# Antibody Fv replacements against a barstar domain-containing protein

The target is a bacterial barstar (barnase inhibitor) domain-containing protein: MPQGPDLPVLVVDGSRFDDLAGFAREVSRLLDGYTWRGNLDALNDVLRGGYGTPPGGFVLRWLHSERSRDALGHAETAHRLERLLPAVDPSGRAAFVARLDAARRGEGPTLFDEIVALVREHGPGGGEAADGVVLELV

The starting Fv, numbered sequentially along each chain: VH: EVQLQQSGADLVKPGASVKLSCTASGFPFSLYDVHWVKQRPEQGLEWIGRIIIILGNIKYDPKFQGKATITTDTSSNTAYLQLSSLTSEDTAVYYCASRDLYSEEYKLYWGQGTSVTVSS VL: DIQMTQSPASLSASVGETVTITCRASGNIKGNLAWYQQKQGKSPQLLVYSASNLADGVPSRFSGSGSGTQYSLKINSLQPEDFGSYYCQHMAKLPRTFGGGTKLEIK

Modelled complex:
């Protein structure tokens, strides 16, 4: 298993954005002909080597990641969930509202947490570890 | 301290269903995944499936598709494994295991196991 | 799906000996292999992840190695607490599959 030094390095700099839209812009700069707008399912394809990322794996070096934890924290999570709420299927609305209410109280998982979990799915310990994505939070 | 407490042993009849539980304490449940593993003595360990709780991402081994259903209740920090249409092949010990998705160290916590016996 | 072939199925050894257990994958798993120890009546416990990284608290007499399709677990200077069953598991993609296990007994 590569430990990262022989892989291409893709850099996301947490000092360059303050919200999800900014994060999506910075991620999109790493891609070939695709603008990622924050859809987590599409991010899986990016991490598998789609849209110009190295298909044999890469290091995702996330600079100033503690700033990103704050920028994509509970407030931004609540804003995202508020925007999604009108499209939520009635059968799942109660659970969705519970998540939204928790985020408004500064509780529960954040967008940062979701993105980190999704990236790590494609590297060591994840379900698609053979994709060879190594996350570095700096 | 992280702990996974599993439900008690079950004796069930063929054709019935059973729902096993795995309750977490000592960590933020939504930041972990939960795996289910089956163990019969002659067949060793079999991976059944896994949920990434924060993503709602559930995957099963094809051999268990239709047999096993993984669900969670985040308000009680509990993961469930439901087994349907039970046969003698389902007699086994079932383990849950959970991993911190955010630690760079790979730490895996195991429940104590639940024995399921299918007999007439 | 990737199948894991583990050998030997059983092994007798004395305290102080060195033993090696091997696993072969049916396809390239790129070092995504874990080793587990299971004592009688207990849950499995992680020993090694990513082929060669020791889990927290595992004694340095354990080591894992390998790449591609061939992997090994080595236990140097066997201690009484090392007897039990050992399993490999690939973690390269889903489904994760286990090897058949190795029962390590006191000679």
């Amino acid at each position: 298993m590569p430990q990262g030094p022989d892989l291409p390095v893709l850099v996301v700099d947490g000092s360059r954005f303050d919200d999800l839209a900014g994060f999506a812009r910075e991620v999109s700069r790493l891609l070939d002909g695709y603008t990622w707008r924050g859809n987590l399912d599409a991010l899986n394809d990016v991490l598998r080597g789609g849209y110009g990322t190295p298909p044999g794996g890469f290091v995702l070096r996330w600079l100033h990641s503690e700033r990103s934890r704050d920028a994509l924290g509970h407030a931004e999570t609540a804003h995202r969930l508020e925007r999604l709420l009108p499209a939520v299927d009635p059968s799942g609305r109660a659970a969705f509202v519970a998540r939204l209410d928790a985020a408004r109280r500064g509780e529960g998982p954040t967008l940062f947490d979701e993105i980190v979990a999704l990236v790590r799915e494609h590297g060591p310990g994840g379900g698609e570890a053979a994709d060879g994505v190594v996350l570095e939070l700096v | 301290e992280v702990q996974l407490q599993q439900s008690g042993a079950d004796l069930v009849k063929p054709g019935a269903s059973v729902k096993l539980s795995c309750t977490a304490s000592g960590f933020p449940f939504s930041l972990y995944d939960v795996h289910w593993v089956k163990q019969r003595p002659e067949q060793g360990l079999e991976w059944i499936g896994r949920i990434i709780i924060i993503l709602g991402n559930i995957k099963y081994d094809p051999k268990f598709q239709g047999k096993a259903t993984i669900t969670t209740d985040t308000s009680s920090n509990t993961a469930y494994l439901q087994l349907s249409s039970l046969t003698s092949e389902d007699t086994a010990v079932y383990y849950c295991a959970s991993r911190d998705l955010y630690s760079e160290e790979y730490k895996l916590y195991w429940g104590q196991g639940t024995s399921v016996t299918v007999s007439s | 799906d990737i199948q894991m072939t583990q050998s030997p199925a059983s092994l007798s050894a004395s305290v102080g000996e060195t033993v090696t257990i091997t696993c072969r994958a049916s396809g390239n798993i790129k070092g995504n292999l874990a080793w587990y120890q299971q004592k009688q009546g207990k849950s499995p416990q992680l020993l090694v992840y990513s082929a060669s990284n020791l889990a927290d608290g595992v004694p340095s007499r354990f080591s894992g190695s390998g790449s591609g399709t061939q992997y090994s677990l080595k236990i140097n200077s066997l201690q009484p607490e090392d007897f039990g069953s050992y399993y490999c598991q690939h973690m390269a993609k889903l489904p994760r599959t286990f090897g058949g296990g190795t029962k390590l007994e006191i000679k």

Nothing here is measured: all structures and effects on binding are model predictions.

## Trial 1: VL L94F

VL L94, in CDR-L3, rests against target G127 and shares a backbone hydrogen bond with it. The predicted effect of L94F on binding, judged against the starting design, is a large reduction. The variant cannot be placed reliably on the target, so its contacts are unknown. A rigid ring may be too bulky this close to the target's backbone.

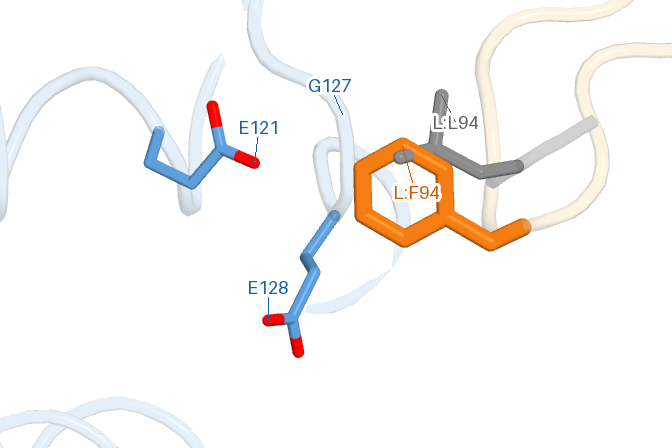
VL L94F near target E121, G127 and E128, with the old side chain gray, the new one orange and target residues blue. Only one of the repeated predictions is pictured each time, with dashes for its possible hydrogen bonds; the text counts only contacts that most of the models share.

## Trial 2: VH I52R

VH I52, in CDR-H2, lies against target E121. The I52R variant is predicted to lose a great deal of affinity, and again no trustworthy binding geometry emerges. Arginine might seem a natural partner for glutamate, but VH R50 already pairs with E121, and another long cation could crowd or repel it.

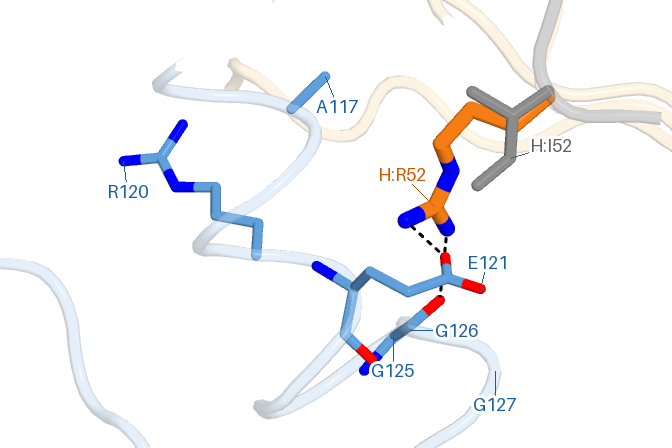
VH I52R with target A117, R120, E121 and G125 to G127.

## Trial 3: VL A92L

VL A92, in CDR-L3, hydrogen-bonds backbone to backbone with target A129 and A130. With A92L, binding is expected to stay about level. The bonds survive and leucine adds packing on A130, while VL N32 loses touch with A129, so the changes may cancel. The starting design remains the template, the best design so far.

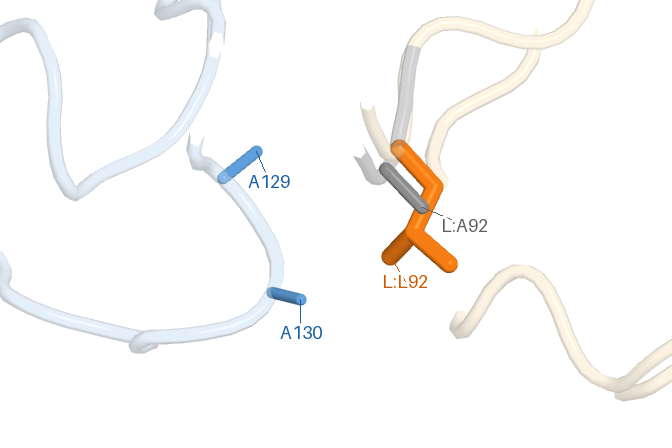
VL A92L beside target A129 and A130.

## Trial 4: VH Y102M

VH Y102, in CDR-H3, packs against target D113 and V116 and hydrogen-bonds to the D113 backbone, while its own backbone bonds to target R120. Under Y102M, predicted affinity goes up sharply. Methionine gives up the bond to D113, keeps the other contacts and also reaches target A117. A flexible, nonpolar side chain probably fits this helix surface better than a stiff ring. This variant becomes the template.

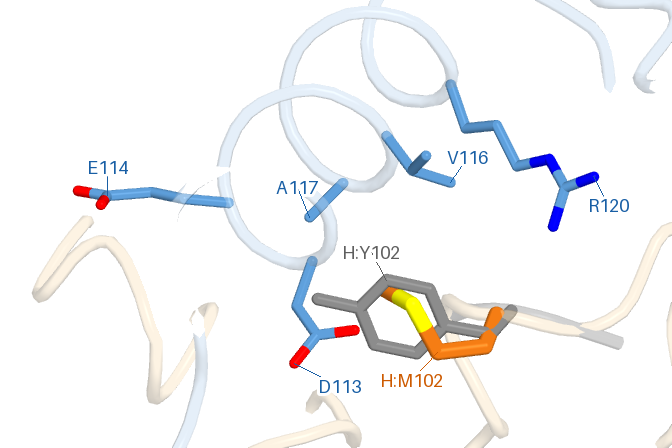
VH Y102M with target D113, E114, V116, A117 and R120.

## Trial 5: VH L101Y

In the template, VH L101 of CDR-H3 touches target A117 and bonds through its backbone to target R120. The computed effect of L101Y on binding is a large reduction. Tyrosine keeps both contacts, adds packing on R120 and hydrogen-bonds to target E121, so the contacts alone do not explain the loss. A longer, polar side chain may crowd the E121 site. Leucine stays.

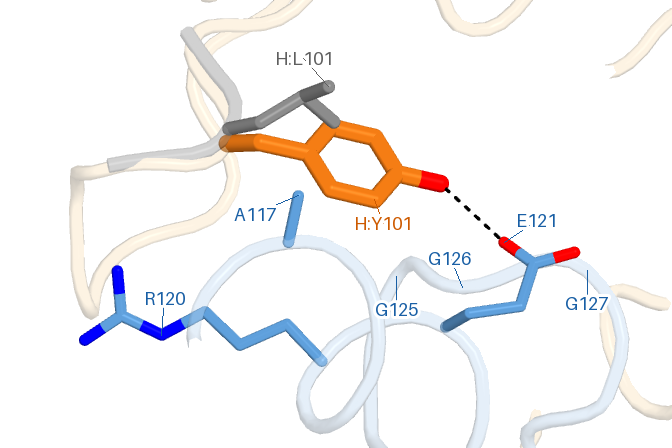
VH L101Y with target A117, R120, E121 and G125 to G127.

## Trial 6: VH R50L

VH R50, in CDR-H2, forms a salt bridge with target E121. The R50L variant loses affinity in the model. Leucine makes no lasting contact with the target, and new packing of VH L55 on target A117 does not make up the difference. The likely cost is leaving E121 without its positive partner, and the template keeps arginine.

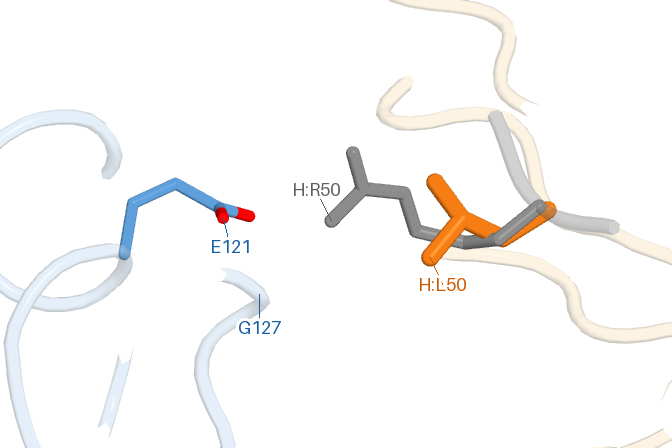
VH R50L near target E121 and G127.

## Trial 7: VH R99G + VL R96S

VH R99 (CDR-H3) and VL R96 (CDR-L3) both hydrogen-bond to the backbone of target G125, and VH R99 also packs against it. With both replaced, binding is expected to decrease relative to the template. Neither new residue holds on to the target, and contact with target A117 passes from VH L101 to VH L55. Long hydrogen-bond donors probably suit the exposed carbonyls of this glycine-rich loop, though the trial cannot divide the loss between them. Both arginines stay.

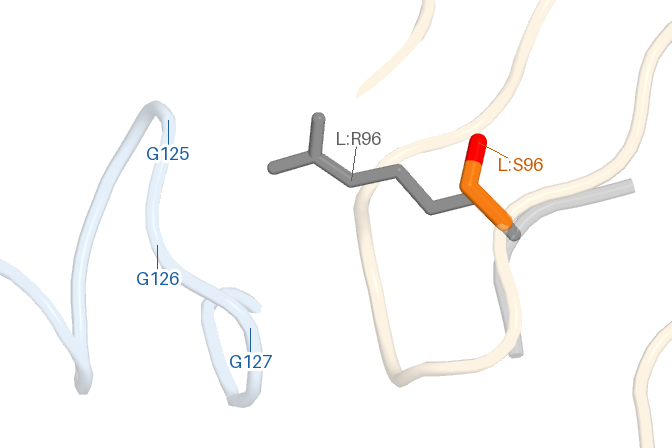
VL R96S beside target G125, G126 and G127.

## Trial 8: VH I52L + VH S103E

VH I52 only grazes target E121 in the template, and VH S103, in CDR-H3, bonds through its backbone to target R120. Under I52L + S103E, predicted affinity holds steady. Leucine grazes E121 too, and glutamate keeps the backbone bond without forming a salt bridge to R120. With the contacts unchanged, a neutral result makes sense. Neither replacement is carried forward.

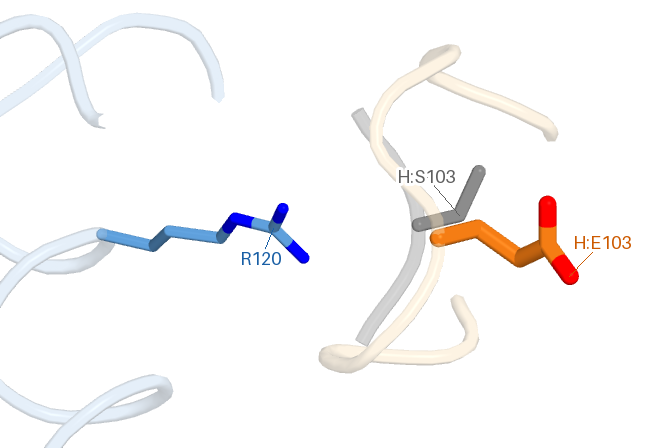
VH S103E beside target R120.

## Trial 9: VH E104N + VL M91Q

VH E104, in CDR-H3, only brushes target R120 and L137, while VL M91, in CDR-L3, packs against target G125. The predicted effect of the pair, judged against the template, is an improvement.

VH N104 hydrogen-bonds to R120 and the L137 backbone, and packs against target E136 and L137. VL Q91 sits only loosely by target G125, G126 and A129. VH R99 gains a bond to the target P124 backbone but nears the like-charged R120, and VH L55 picks up target A117. Meanwhile VH M102 lets go of A117 and R120, and VL K30 loses a bond to target A130.

A neutral amide, able to donate and accept hydrogen bonds, plausibly suits the strand near acidic E136 better than glutamate does, but the gain belongs to the pair. Both enter the template.

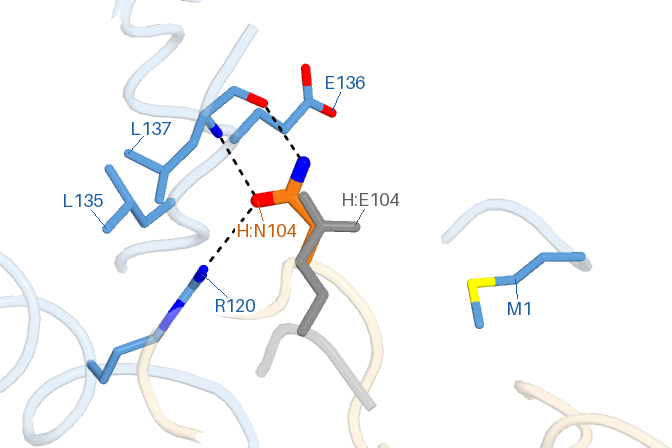
VH E104N with target M1, R120, L135, E136 and L137.

## Trial 10: VH N104T

VH N104 now links target R120 with the strand at E136 and L137. The N104T variant is predicted to lose affinity. Threonine hardly reaches R120 and leaves the strand altogether. VH R99 and VH S103 lose their bonds to target P124 and R120 respectively, although VH M102 regains its earlier contacts. Asparagine's reach and amide group seem to matter, beyond simply being polar and uncharged. It stays.

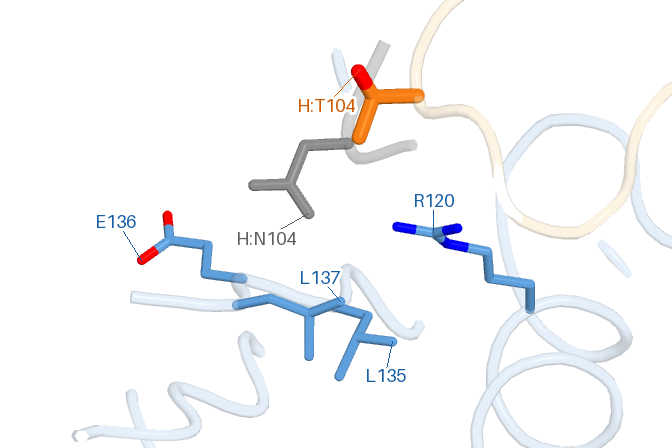
VH N104T with target R120, L135, E136 and L137.

## Trial 11: VH R50K + VH L55S

VH R50 pairs with target E121, and VH L55, in CDR-H2, packs along target E114, A117 and L118. With R50K + L55S, binding is expected to stay level with the template. Lysine preserves the salt bridge, while serine makes no stable contact. VH I52 settles against E121, VH D33 comes near that like charge, and VH I54 leaves target P109. Set beside R50L, this suggests that charge is what counts at VH 50, and that the VH L55 packing is dispensable in this combination. The template is unchanged.

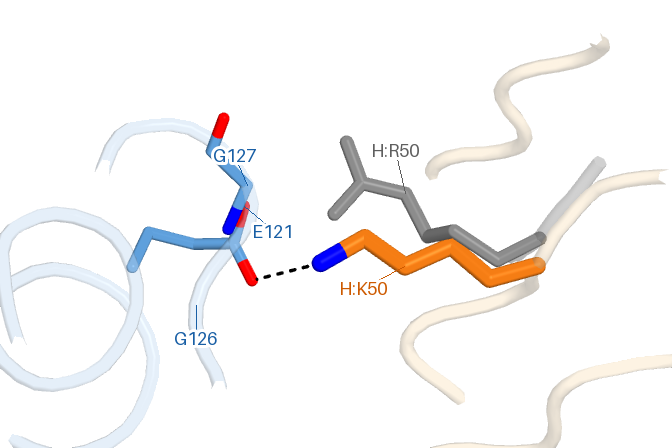
VH R50K near target E121, G126 and G127.

## Trial 12: VH S30H

VH S30, in CDR-H1, has no persistent contact with the target. Under S30H, computed affinity holds steady. Histidine reaches target P109, but this patch is probably too peripheral to add much. The replacement is not kept.

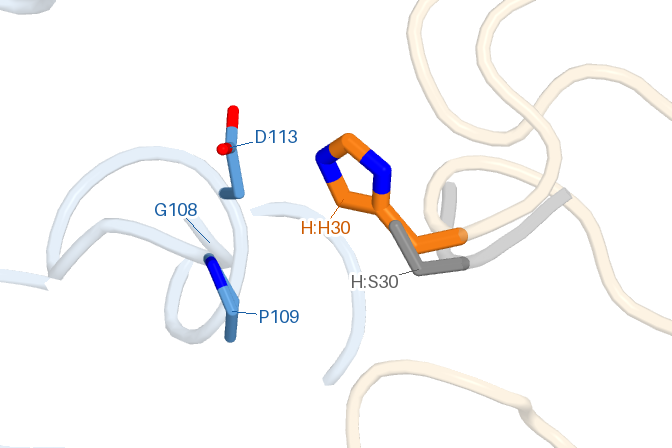
VH S30H near target G108, P109 and D113.

## Trial 13: VH L101K

In the current template, VH L101 engages the target only through its backbone bond to R120. The modelled effect of L101K on binding is a reduction. Lysine keeps that bond, packs against target A117 and R120, and forms a salt bridge with target E121. However, VH D33 ends up near E121, and VH R99 stops packing on target G125. As with tyrosine, extending a polar group toward E121 may disturb a site that is already satisfied. Leucine stays.

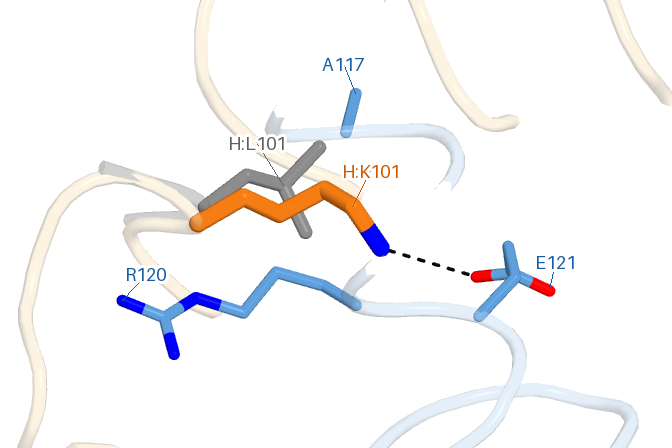
VH L101K with target A117, R120 and E121.

## Trial 14: VH M102Y + VH N104E

VH M102 packs against target D113 and V116, and VH N104 engages target R120, E136 and L137. These replacements restore the starting residues while retaining VL Q91. The variant is predicted to lose a great deal of affinity. Tyrosine recovers its hydrogen bonds to D113 and R120, but glutamate makes no lasting contact, and the VH R99 bond to target P124 and VH S103 bond to R120 disappear. This fits the earlier trials at both positions, and VL Q91 alone does not sustain the predicted gains. Neither reversion is kept.

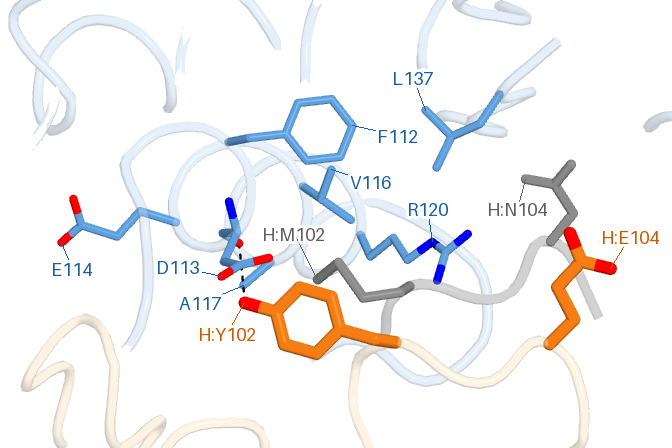
VH M102Y + VH N104E with target F112, D113, E114, V116, A117, R120 and L137.

## The best design and what the predictions favor

The best design is the trial 9 template, carrying VH Y102M + VH E104N + VL M91Q. Its interface is modelled with confidence, and it is predicted to bind far better than the start.

Its sequence: VH: EVQLQQSGADLVKPGASVKLSCTASGFPFSLYDVHWVKQRPEQGLEWIGRIIIILGNIKYDPKFQGKATITTDTSSNTAYLQLSSLTSEDTAVYYCASRDLMSNEYKLYWGQGTSVTVSS VL: DIQMTQSPASLSASVGETVTITCRASGNIKGNLAWYQQKQGKSPQLLVYSASNLADGVPSRFSGSGSGTQYSLKINSLQPEDFGSYYCQHQAKLPRTFGGGTKLEIK

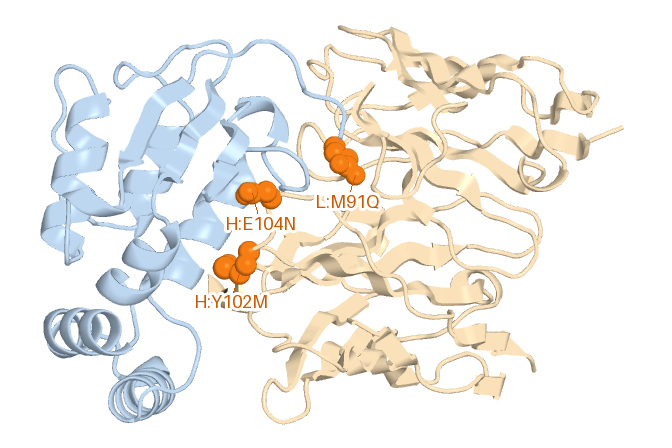
The final complex, with the target pale blue, the binder pale orange and side chains that differ from the start as orange spheres.

Along the target's helix, the predictions favor flexible, nonpolar methionine at VH 102 against D113 and V116, and a positive side chain at VH 50 for E121. At VH 104 they favor asparagine, bridging target R120 and the strand at E136 and L137. The target's glycine-rich loop and the alanines after it are held largely through their backbone, by the arginines at VH 99 and VL 96 and the main chain of VL 92 and VL 94.

The predictions argue against phenylalanine at VL 94, arginine at VH 52, tyrosine or lysine in place of VH L101, threonine at VH 104, and removing both loop-binding arginines. Extra contacts alone are a poor guide: they bring no predicted gain at VH 30 or VL 92, and accompany predicted losses at VH 101.